Biochemist: A tyrosine on one of the target's helices meets all three binding loops of this nanobody. The target is Arabidopsis thaliana NADPH-dependent diflavin oxidoreductase 1 (ATR3), and numbering runs sequentially along each chain, without an antibody scheme.

Target: KPDCFLKMTRNEVLTKAESTKDVRHFEFQFVSSTIEYEVGDVVELLPSQNSSVVDAFIERCGLDPESFITVGPRETENSSFSEEMITQIPIKLKTFVELTMDVTSASPRRYFFEIMSFYATAEHEKERLQYFASPEGRDDLYNYNQKERRSILEVLEDFPSVQIPFDWLVQLVPPLKPRAFSISSSPLAHPAAVHLTVSIVSWITPYKRTRKGLCSSWLASLAPEQEVNIPVWFHKGSLPAPSQSLP

Starting binder: QVQLQESGGGLVQPGGSLRLSCAASGFTFHDYAMHWVRQAPGEGREWVSMISQYGGRTWYADSVKGRFTIARDNVKNTLYLLMDSLKSDDTAVYYCARESNHWDTPYDFDSWGQGTQVTVSS

Structural biologist: That is the target's Tyr142. All structures and binding effects here are computed, not measured in a laboratory.

Biochemist: If the binder carries glutamine in place of His30, in CDR1, does binding get stronger?

Structural biologist: No, predicted binding stays about the same. Histidine only grazes target Arg110, and glutamine only grazes target Arg138. The starting design remains the incumbent, our best so far.

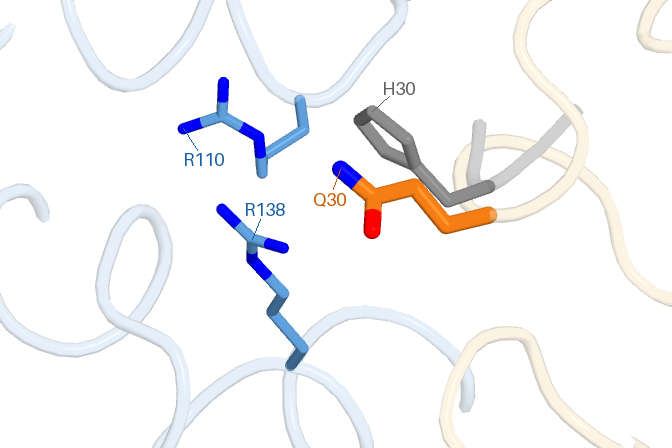
Glutamine (orange) in place of binder His30 (gray), with target Arg110 and Arg138 in blue. Throughout, dashed lines are the polar contacts of just the one model drawn; some don't hold up in repeat predictions, and the text doesn't count them.

Biochemist: Does aspartate in place of His30 help or hurt?

Structural biologist: Neither, really, in the prediction. The short acidic side chain finds no lasting contact with the target, so histidine stays.

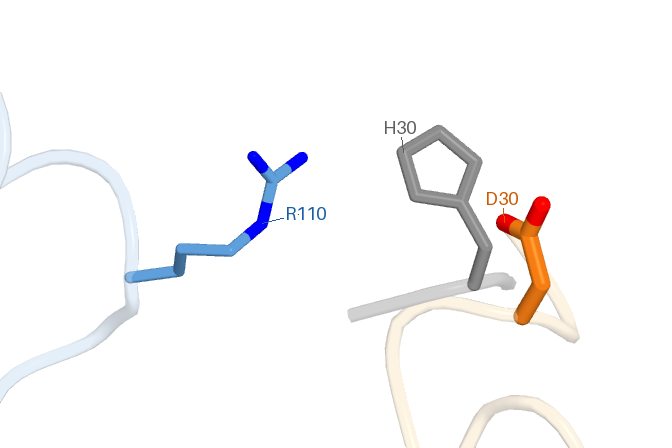
Aspartate in place of His30, with target Arg110.

Biochemist: Verdict on glutamate in place of His30?

Structural biologist: Beneficial, as modelled, and this becomes the incumbent. The contacts don't explain why, since glutamate also just brushes target Arg110. Its longer reach might bring negative charge nearer that arginine than aspartate can, but that is inference.

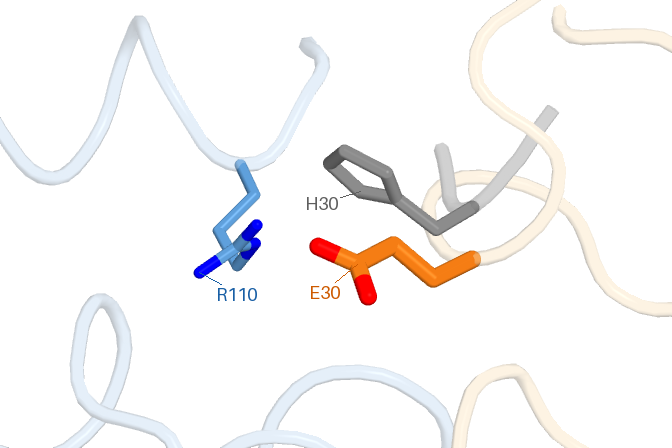
Glutamate in place of His30, with target Arg110.

Biochemist: With leucine in place of Phe109, in CDR3, is the binder tighter or looser than the incumbent?

Structural biologist: Far looser, by prediction, so phenylalanine stays. Its ring rests against target Leu246, whereas the leucine design has no reliable placement on the target. The smaller side chain may support that hydrophobic contact, or the loop itself, less well.

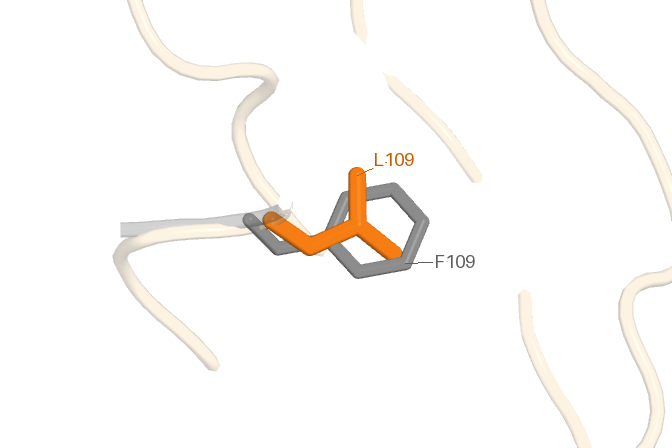
Leucine in place of Phe109, with the old binder overlaid on the new pose.

Biochemist: Does tyrosine in place of Ser100, also in CDR3, strengthen binding?

Structural biologist: No, predicted binding weakens greatly, and the change is dropped. Serine lightly touches target Gln146. A bulky ring may not fit there, though the new complex is too uncertain to show that.

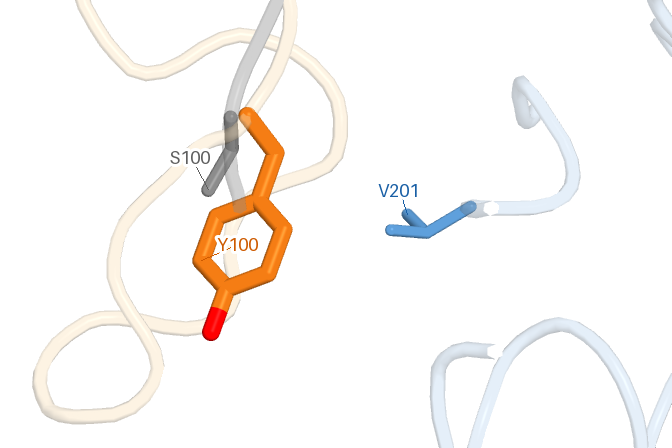
Tyrosine in place of Ser100, with target Val201 and the old binder overlaid on the new pose.

Biochemist: Would histidine in place of Trp103, in CDR3, help or hurt?

Structural biologist: Hurt, according to the model, so tryptophan stays. It lies against target Ala106, Ser107, Gln146, Arg149 and Trp203. Histidine preserves the hydrogen bonds to target Ser105 and Ser107 and most of the packing, but no longer packs against Ser107. Its smaller ring probably fills the space less fully.

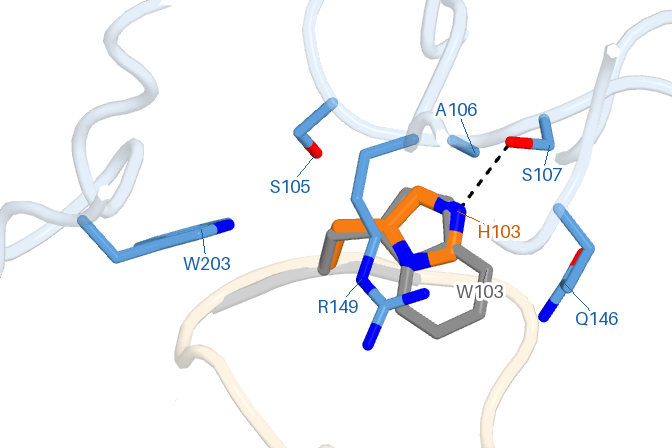
Histidine in place of Trp103, with target Ser105, Ala106, Ser107, Gln146, Arg149 and Trp203.

Biochemist: And the verdict on asparagine in place of Gly55, in CDR2?

Structural biologist: Strongly detrimental in the prediction, so the incumbent stands. Glycine skims target Asp139, and with asparagine no dependable binding arrangement emerges. Perhaps the loop needs glycine's small size or backbone freedom.

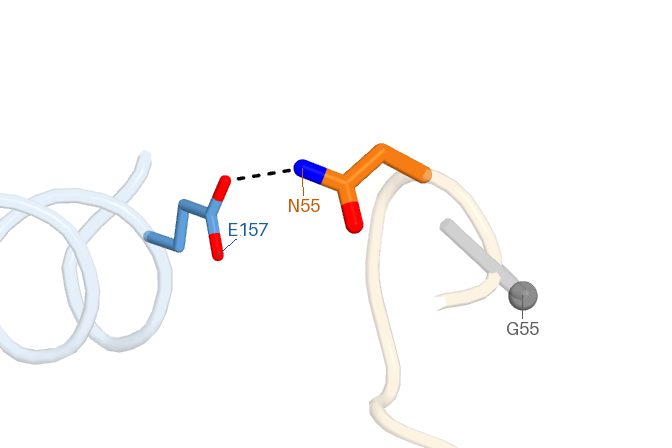
Asparagine in place of Gly55, with target Glu157 and the old binder overlaid on the new pose.

Biochemist: Tighter or looser with glycine in place of Ser100?

Structural biologist: Slightly tighter, as computed, and it joins Glu30 in the incumbent. Where serine hardly meets target Gln146, glycine's backbone forms a hydrogen bond to it, as does binder Glu99. Together with the tyrosine result, this suggests a cramped spot where the backbone does the work.

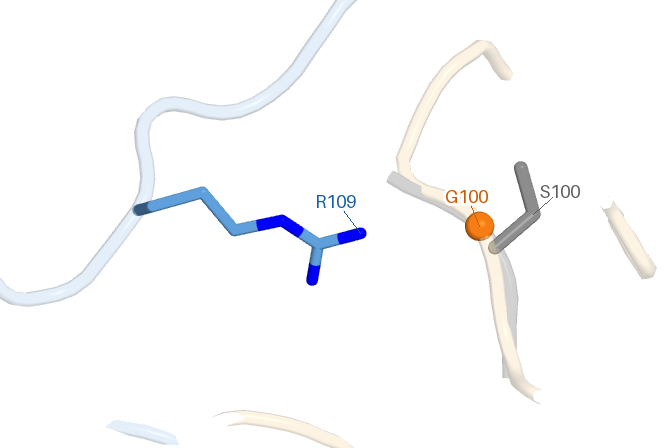
Glycine in place of Ser100, with target Arg109.

Biochemist: If CDR3 carries both alanine in place of His102 and tryptophan in place of Tyr107, does binding get stronger?

Structural biologist: No, it is expected to weaken, and neither change is kept. Histidine sits against target Asp102, Ala106 and Lys177 and hydrogen-bonds to the backbone of target Pro175, while alanine retains only a glancing contact with Ala106. Tryptophan gains a hydrogen bond to the backbone of target Pro247, which tyrosine merely brushes. Losing histidine's contacts may be the cost, but the two effects can't be separated.

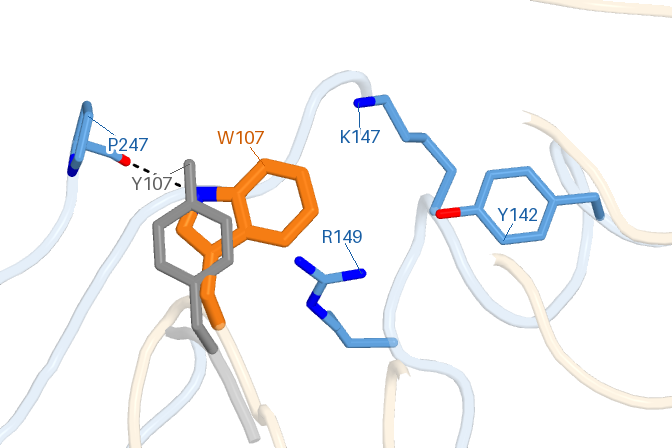
Tryptophan in place of Tyr107, with target Tyr142, Lys147, Arg149 and Pro247.

Biochemist: Do tryptophan in place of Glu99 and phenylalanine in place of His102, together in CDR3, help or hurt?

Structural biologist: They are predicted to hurt badly, and both are dropped. The incumbent's Glu99 hydrogen-bonds to target Tyr142 and Gln146, and its His102 to the target backbone. Larger, greasier rings could disrupt that polar network, but the new pose is unreliable, and neither change can be singled out.

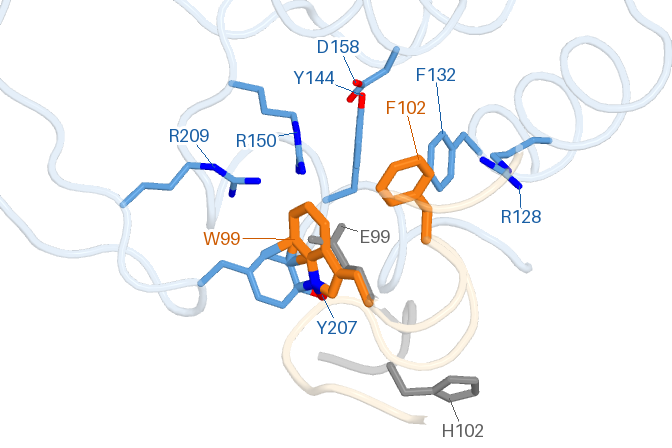
Tryptophan in place of Glu99 and phenylalanine in place of His102, with target residues including Phe132, Tyr144 and Tyr207 and the old binder overlaid on the new pose.

Biochemist: Verdict on tyrosine in place of Arg57, in CDR2?

Structural biologist: Highly beneficial, by prediction, making this the incumbent. Arginine forms a salt bridge with target Asp140. Tyrosine instead lies against target Asp139 and Asn143 and hydrogen-bonds to Asp140 and Asn143, while binder Ser52 and Gln53 gain contacts with Asp139. A ring tipped with a hydroxyl seems to suit this helix better than a flexible positive charge, despite the acidic surface.

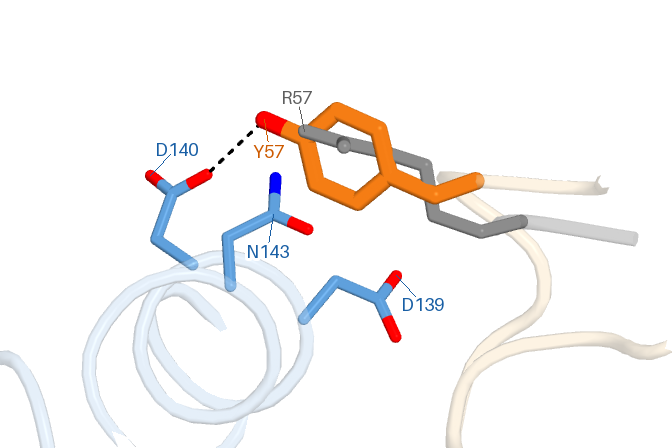
Tyrosine in place of Arg57, with target Asp139, Asp140 and Asn143.

Biochemist: Is the design with phenylalanine in place of Gln53, in the same loop, tighter or looser?

Structural biologist: Neither; modelled affinity roughly matches the incumbent's, so glutamine stays. Both residues press against target Arg138 and Tyr142 and hydrogen-bond through their backbone to target Asp139. The ring also reaches target Leu141, without evident benefit.

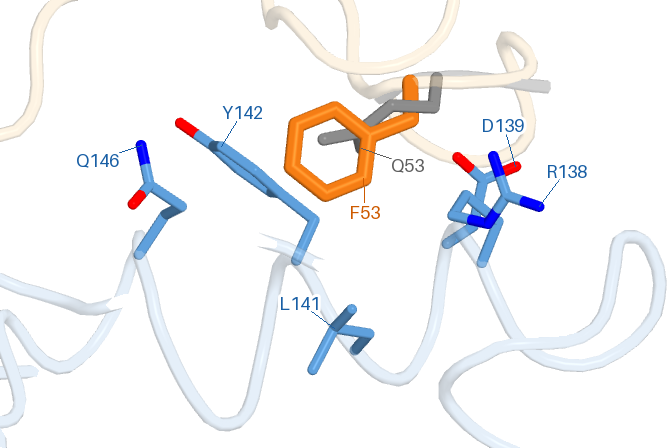
Phenylalanine in place of Gln53, with target Arg138, Asp139, Leu141, Tyr142 and Gln146.

Biochemist: Would valine in place of Gln53 strengthen binding?

Structural biologist: No, computed binding is about the same, and the incumbent holds. Valine keeps glutamine's packing partners and backbone hydrogen bond, which may be why such different side chains are tolerated.

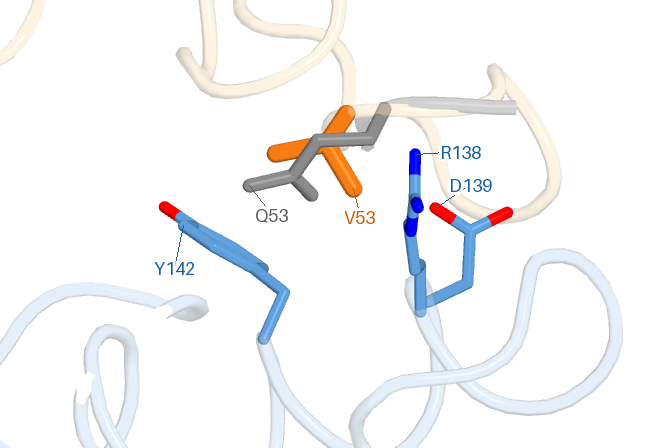
Valine in place of Gln53, with target Arg138, Asp139 and Tyr142.

Biochemist: Does asparagine in place of Trp103 help or hurt?

Structural biologist: It hurts predicted binding, so tryptophan is retained. Asparagine adds hydrogen bonds to the backbone of target Ser105 and Arg149 but stops packing against target Gln146, which also loses its hydrogen bond with binder Glu99. As with histidine, polar contacts apparently don't replace the broad ring.

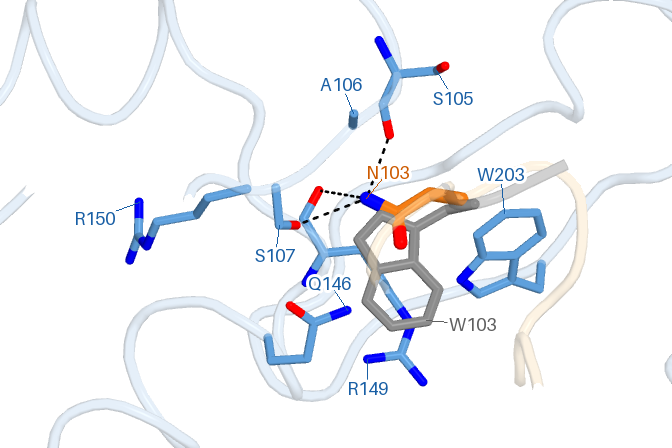
Asparagine in place of Trp103, with target residues including Ser105, Ser107, Gln146, Arg149 and Trp203.

Biochemist: Which design is best overall?

Structural biologist: The one carrying Glu30, Tyr57 and Gly100. It is predicted to bind far better than the start, with a confidently modelled interface.

Its sequence: QVQLQESGGGLVQPGGSLRLSCAASGFTFEDYAMHWVRQAPGEGREWVSMISQYGGYTWYADSVKGRFTIARDNVKNTLYLLMDSLKSDDTAVYYCAREGNHWDTPYDFDSWGQGTQVTVSS

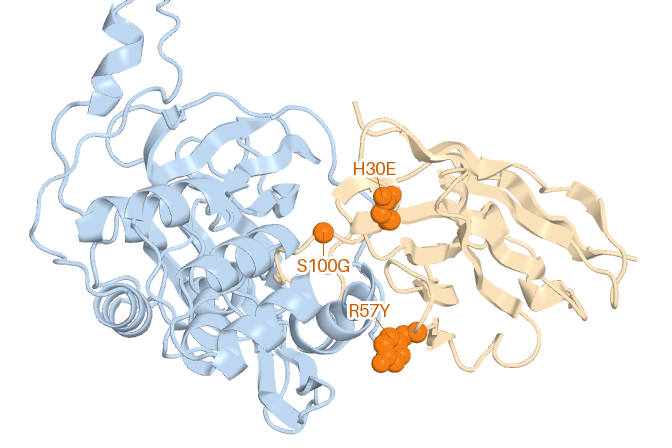
The final complex, with the target pale blue, the binder pale orange and the side chains that differ from the start as orange spheres.

Biochemist: What does this target want from a binder?

Structural biologist: The predictions favor a close fit along the helix bearing target Tyr142. Binder Ala33, Met50, Trp59 and Glu99 surround that ring, while binder Tyr57 supplies aromatic packing and hydrogen bonds nearby. In CDR3, they favor glycine at 100 and a large aromatic at 103. The best design also keeps His102's mix of packing and hydrogen bonding, and Asp104's salt bridge to target Arg179.

Glutamate is preferred at binder position 30 for unclear reasons, and position 53 is tolerant. The predictions argue against bulk at 100, smaller polar residues at 103, asparagine at 55, leucine at 109, and either paired change that removes binder His102.